User: The target is a SpoIIAA-like protein, with the sequence: MEYFDSSFATVQYDERTGAVVGELREFVKGEPFQEYMDAIIDAIADQSTTKVIADTSSFEGALTEDDQVWSVQDWAPRAEEAGLETMALVRPESVLAKMSVDNIIEMTDDSIKRDVFSDREKAEEWIRQQ

The starting binder is this nanobody: QVKLQQSGGGLVQPGGSLRLSCAASESIFSDYSMGWYRQAPGNQRELVATIIDDGQIAYADSVKGRFTISRDNAKNTVYLQMNNLEPGDTAVYYCNLRVLRSSWRLDSYWGQGTQVTVSS

A model of the two together, with the target as the first chain:
């Protein structure tokens, strides 16, 4: 079931893993980025799942500082309240995207269980075991 | 425990050049970024230049075309060549190494800082 579909990102529920899968592929900021991220929360609530795969492997842009802060201070608490317990990140390869993710990791202070993976198959395997 | 040893810096006239080095105490074979931040009095620390493990590089807009980051993997060292220095480049320059671990863990290491002063 598809919860978001745009040129820069998609959000789907994957029955094989039992996870909401967010794919972020292109630079985006502000409201469109927040809409993508909020679609993940909507999918969590609708499917009553606790699992997310965030696939940023093709993301080549940088998140703005405001979007990084928003992700940690606004989005993550709301995602946790909606039931998110476990998140697998498929890491980006570009320098700007890597820096954005690293900044978010440094700012993270929540109870969501998270891990980082070099490819999607490893992330899916880990998520299935959770 | 990785340690970073910085060298270089000092006082230079506008238009001059300096070269900074930062040596890591051991080789890093996992995902990392290594580079330079700077902090002027009264300002937040800001990115200057960084290089990641696959060799990709990013620069702050304010230094593009004037600064060059490079890496010597045999010596675990990164260098920052700073040309056409301006008074606005005056700051303490910090080497930073960030290593991404598998459990949502980022180990971050900072050098001791090197003063760069551009003054006539």
């Amino acid at each position: 079931m598809e919860y978001f579909d745009s040129s820069f990102a998609t959000v789907q529920y994957d029955e094989r893993t039992g996870a909401v899968v967010g794919e972020l592929r292109e630079f985006v900021k502000g409201e469109p980025f927040q809409e993508y991220m909020d679609a993940i929360i909507d999918a969590i609530a609708d499917q009553s799942t606790t699992k997310v795969i965030a696939d940023t492997s093709s993301f080549e842009g940088a998140l703005t500082e405001d979007d990084q802060v928003w992700s940690v201070q606004d989005w993550a608490p709301r995602a946790e309240e909606a039931g998110l317990e476990t998140m697998a990140l498929v890491r980006p390869e570009s320098v700007l995207a890597k820096m954005s993710v690293d900044n978010i990791i440094e700012m993270t202070d929540d109870s969501i269980k998270r891990d980082v993976f070099s490819d999607r198959e490893k992330a899916e395997e880990w998520i299935r075991q959770q | 425990q990785v340690k970073l040893q910085q060298s270089g810096g000092g006082l230079v006239q506008p238009g001059g050049s300096l070269r900074l080095s930062c040596a890591a105490s051991e080789s890093i074979f996992s995902d990392y970024s290594m580079g330079w931040y700077r902090q002027a009095p009264g300002n937040q620390r800001e990115l200057v230049a960084t290089i990641i493990d696959d060799g990709q590089i990013a620069y702050a807009d304010s230094v593009k075309g004037r600064f060059t980051i490079s890496r010597d993997n045999a010596k675990n060292t990164v260098y920052l060549q700073m040309n056409n220095l301006e008074p606005g480049d005056t700051a303490v320059y910090y080497c930073n190494l960030r290593v991404l671990r598998s459990s949502w863990r980022l180990d971050s290491y900072w050098g001791q800082g090197t003063q760069v002063t551009v003054s006539s």

However plausible, the structures and binding effects discussed here are predictions, not measurements.

Is changing the binder's aspartate 31 to isoleucine an improvement for binding?

Reply: No, it is predicted to be a large step backward. Asp31, in CDR1, forms a salt bridge with the target's Arg91, and the mutant has no reliable pose. Isoleucine cannot pair with that charge, though this alone may not explain so large a drop.

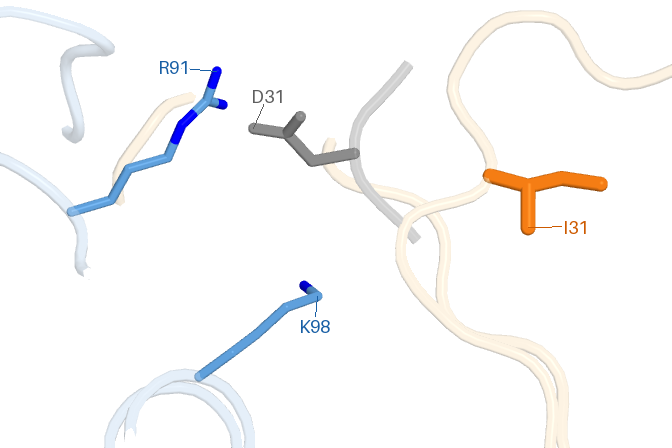
Aspartate 31 (gray) to isoleucine (orange), overlaid on the earlier pose, with target Arg91 and Lys98 in blue. Only one of the repeated predictions is pictured each time, with dashes for its possible hydrogen bonds; only those that persist from model to model count as bonds in the text.

User: Suppose tyrosine 32 goes to arginine and threonine 50 to alanine. Is that an upgrade?

Reply: No, the prediction is more of a wash. Tyr32 only grazes the target's Lys98 and arginine finds no steady partner, while Ala50 still rests on target Met99. The binder's Ile52 gains contact with that methionine, and its Asp54 pairs with that lysine. In exchange, its Leu100 leaves target Val116 and its Asp31 leaves target Arg91, suggesting that salt bridge is replaceable.

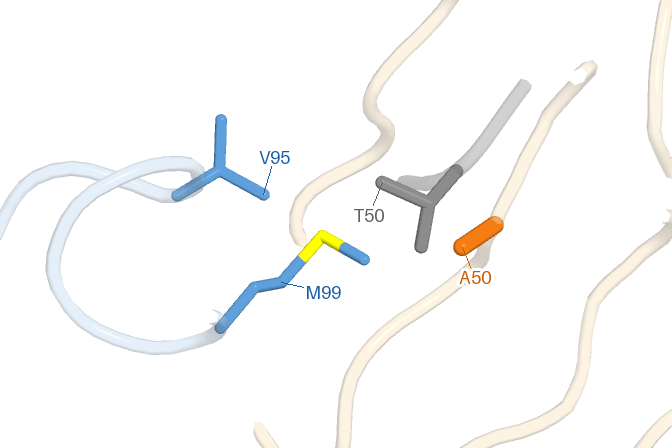
Threonine 50 to alanine, with target Val95 and Met99.

User: Which way does affinity move with tryptophan 104 to glutamine?

Reply: Predicted affinity falls steeply. Trp104, in CDR3, nestles among the target's Leu89, Ile105, Thr108, Arg114 and Val116, and hydrogen bonds to that threonine. The mutant cannot be placed with confidence, probably because a smaller, polar side chain cannot fill this space between helix and strands.

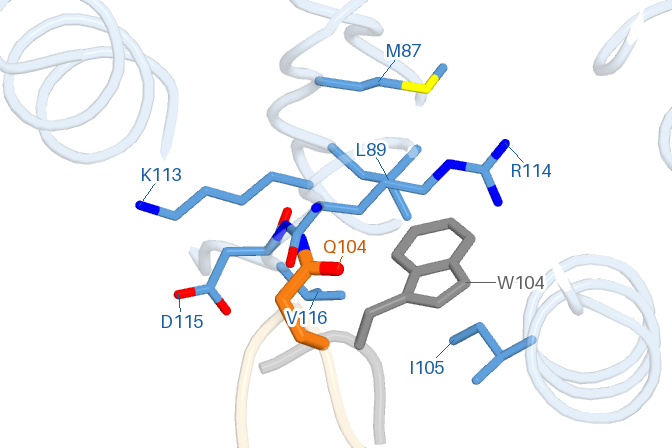
Tryptophan 104 to glutamine, overlaid on the earlier pose, with target Leu89, Ile105, Arg114 and Val116.

User: Does isoleucine 52 to tyrosine, with alanine 58 to tyrosine, improve on the running best?

Reply: Yes, it is a predicted improvement, and this mutant replaces the starting design as the running best. In CDR2, Tyr52 keeps isoleucine's contacts with target Val95 and Lys98, adds Met99, and hydrogen bonds to Asp102. Tyr58 covers target Val95, Leu96 and Met99, where alanine reaches only Val95.

The binder's Tyr32 also engages target Arg91 and Asp102, while its Asp31 and Leu47 lose their contacts. The broad rings plausibly cover the target's helix better, but neither substitution can be credited alone.

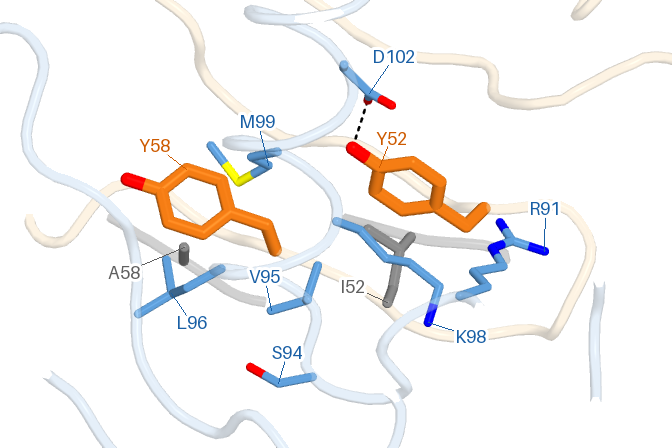
Isoleucine 52 and alanine 58 to tyrosine, with target Val95, Leu96, Lys98, Met99 and Asp102.

User: Would aspartate 53 to glutamate be an upgrade?

Reply: No, it is a predicted downgrade. Asp53 forms a salt bridge with target Arg91, whereas glutamate holds no steady contact. The charge is unchanged, so the extra length may be at fault. The binder's Gln56 gains hydrogen bonds, but its Tyr32 leaves target Arg91 and its Arg98 loses a salt bridge with target Asp102.

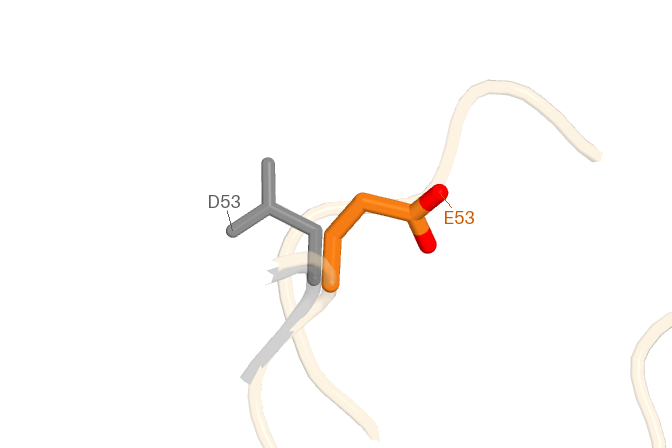
Aspartate 53 to glutamate, with the old binder overlaid on the new pose.

User: Where does affinity go with isoleucine 57 to aspartate and leucine 106 to proline?

Reply: It is expected to go sharply downward. Ile57 merely brushes target Val95, but Leu106 lies against Asp102, Ile105 and Glu106 on the target's helix. No convincing complex emerges. Proline may distort CDR3, or the new charge may unsettle CDR2, and the two effects cannot be separated.

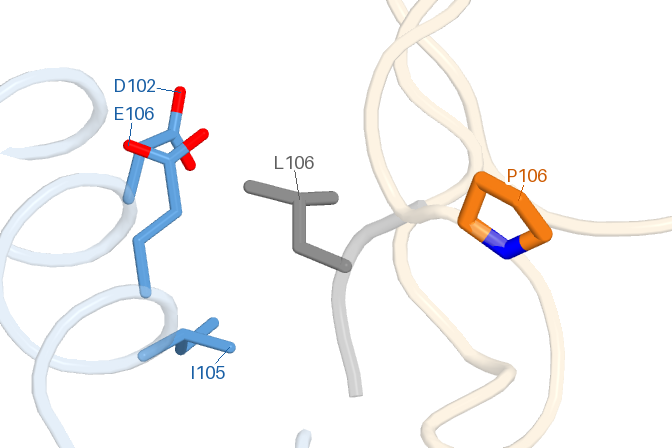
Leucine 106 to proline, overlaid on the earlier pose, with target Asp102, Ile105 and Glu106.

User: Is tryptophan 104 to leucine an improvement?

Reply: No, modelled binding takes a large step backward, with no dependable pose. Leucine is hydrophobic, but lacks the broad ring and the hydrogen bond donor for target Thr108. Since glutamine also fares badly, the site seems to need tryptophan's size and shape.

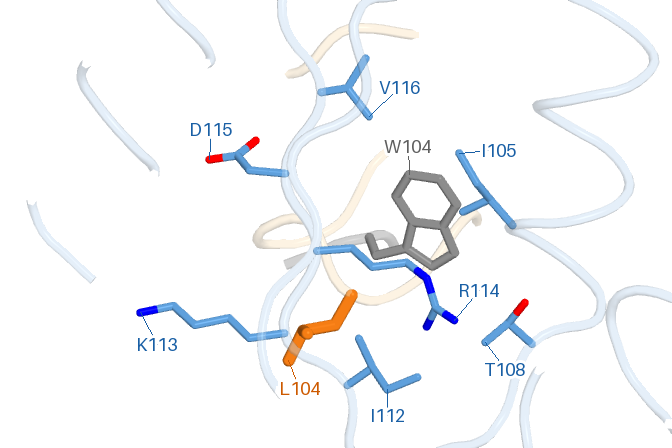
Tryptophan 104 to leucine, with target Ile105, Thr108, Arg114 and Val116.

User: Suppose glutamine 56 goes to tyrosine. Is that an upgrade?

Reply: No, it is a major predicted downgrade. Gln56 sits against target Val95, near the start of the helix, and the mutant's placement is uncertain. A rigid ring may crowd that edge, but the contacts do not establish the cause.

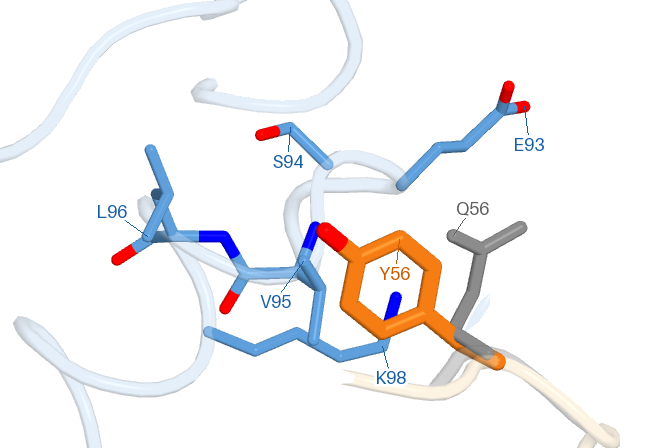
Glutamine 56 to tyrosine, overlaid on the earlier pose, with target Glu93, Ser94, Val95 and Lys98.

User: Which way does affinity move with arginine 105 to leucine and leucine 106 to valine?

Reply: Computed affinity moves far downward. The binder's Arg105 hardly meets the target's Ile105, while its Leu106 leans on the helix, and the mutant has no trustworthy pose. Shorter valine may not reach as far. Both mutants altering Leu106 fare badly, but each carries a second substitution.

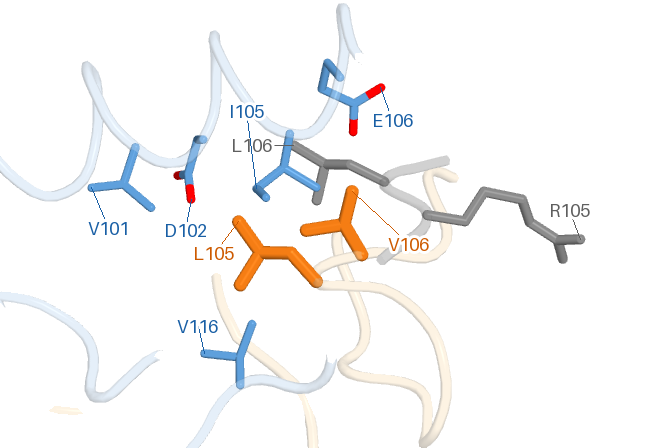
Arginine 105 to leucine and leucine 106 to valine, with target Asp102, Ile105 and Glu106.

User: Does serine 103 to glycine improve on the running best?

Reply: Yes, predicted binding improves, and the substitution is carried forward. Serine only skims target Arg114, whereas Gly103 makes a backbone hydrogen bond to target Asp115. Serine makes such a bond in the starting design, so glycine's flexibility may let CDR3 recover it.

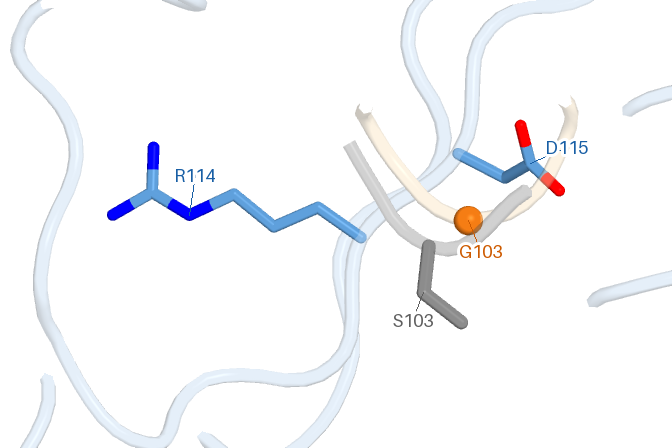
Serine 103 to glycine, with target Arg114 and Asp115.

User: Would tyrosine 32 to serine, with tyrosine 58 to arginine, be an upgrade?

Reply: No, it is predicted to be a severe downgrade, with no clear docking position. Serine is probably too short to replace Tyr32 against target Arg91 and Asp102, and arginine brings a charge to the target's hydrophobic Val95, Leu96 and Met99. Either substitution could be responsible.

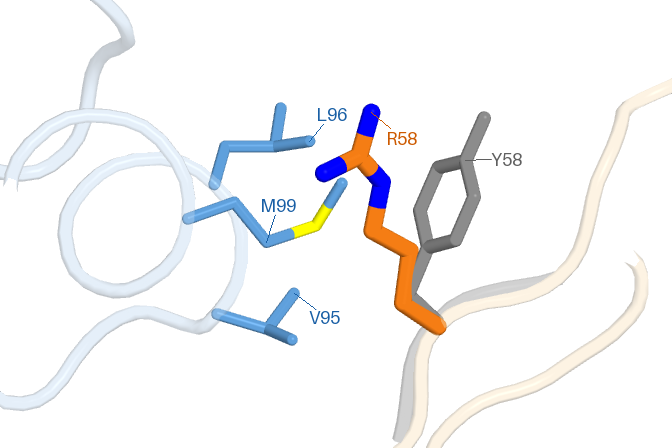
Tyrosine 58 to arginine, overlaid on the earlier pose, with target Val95, Leu96 and Met99.

User: Where does affinity go with serine 102 to phenylalanine?

Reply: Predicted affinity stays about level, so serine remains. Phenylalanine rests against target Asp115, which serine scarcely reaches, but a nonpolar ring probably gains little from a charged partner.

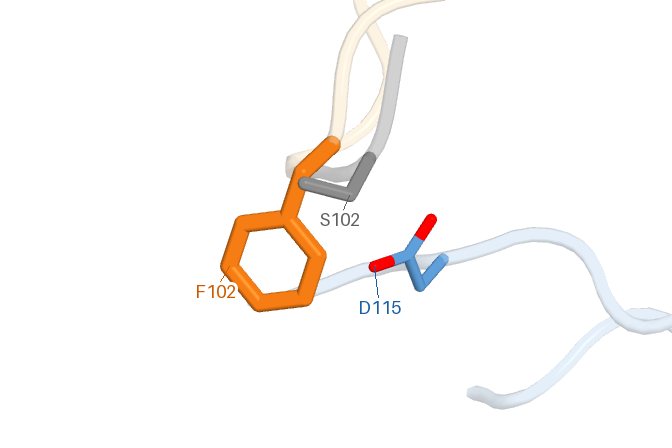
Serine 102 to phenylalanine, with target Asp115.

User: Is aspartate 54 to asparagine an improvement?

Reply: No, it is on par in the predictions, and Asp54 stays. The neutral amide gives up the salt bridge to target Lys98, and the binder's Tyr32 loses its contacts too. New interactions may compensate: the binder's Asp31 pairs with target Arg91, and its Gln56 hydrogen bonds to the target's Lys98 and Glu93 backbone.

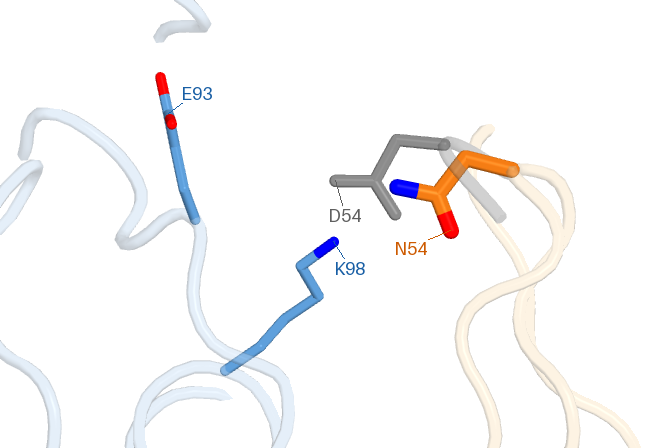
Aspartate 54 to asparagine, with target Glu93 and Lys98.

User: Suppose tyrosine 32 goes to arginine and serine 102 to glycine. Is that an upgrade?

Reply: No, it is a computed downgrade. Arg32 loses tyrosine's packing against target Arg91 and Asp102, along with the hydrogen bond to the latter. Gly102, like serine, only grazes target Asp115. The binder's Asp53 also loses its salt bridge, though its Gln56 gains contacts. Tyr32 does more here than in the starting design, which may explain why arginine is tolerated there, but glycine could contribute too.

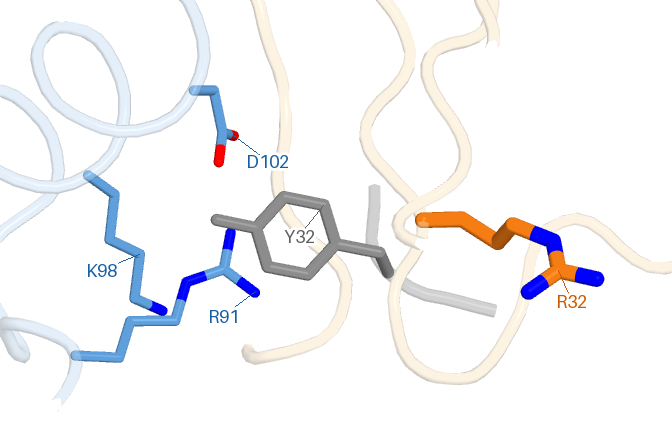
Tyrosine 32 to arginine, with target Arg91, Lys98 and Asp102.

User: Which way does affinity move with serine 108 to aspartate?

Reply: Predicted affinity moves upward, making this mutant the running best. Serine has no steady target contact, and Asp108 lies near target Glu106, a like charge that should repel it. The binder's Leu106 regains contact with target Ile105, hinting at a small loop shift, but the contacts do not clearly explain the gain.

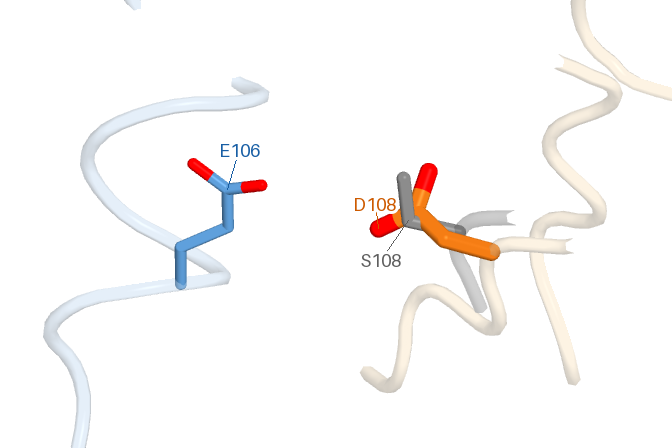
Serine 108 to aspartate, with target Glu106.

User: Which design is best overall, and what does this target want from a binder?

Reply: The best design combines isoleucine 52 to tyrosine, alanine 58 to tyrosine, serine 103 to glycine and serine 108 to aspartate. It is predicted to bind far better than the start, with a confidently modelled interface.

Its sequence is: QVKLQQSGGGLVQPGGSLRLSCAASESIFSDYSMGWYRQAPGNQRELVATIYDDGQIYYADSVKGRFTISRDNAKNTVYLQMNNLEPGDTAVYYCNLRVLRSGWRLDDYWGQGTQVTVSS

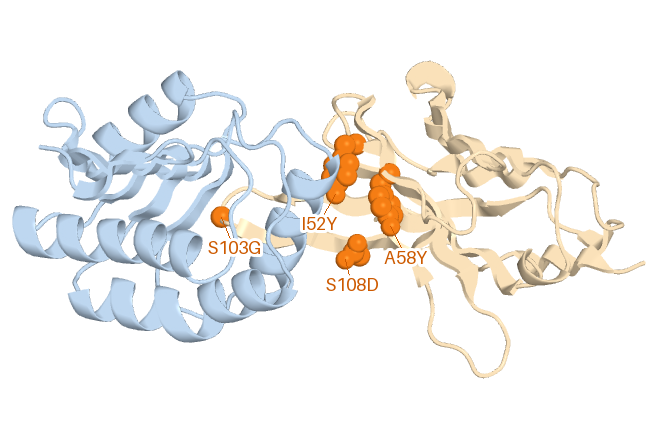
The final complex, with the target pale blue, the binder pale orange and the substituted side chains as orange spheres.

The predictions favor two hydrophobic anchors on the binder. One is Trp104, between the target's helix and strands, with Leu106 alongside. The other is the pair Tyr52 and Tyr58, covering the target's helix around Val95 and Met99.

Around these, they favor tyrosine at binder position 32 for target Asp102, a short acid at 53 for target Arg91, glycine at 103 for a backbone bond to target Asp115 and, for unclear reasons, aspartate at 108. The binder tolerates asparagine at 54 and phenylalanine at 102.

They disfavor shrinking the binder's Trp104, lengthening its Asp53, or placing isoleucine at 31 or tyrosine at 56. Replacing its Tyr32, Tyr58 or Leu106 also looks risky, although that evidence comes only from paired substitutions.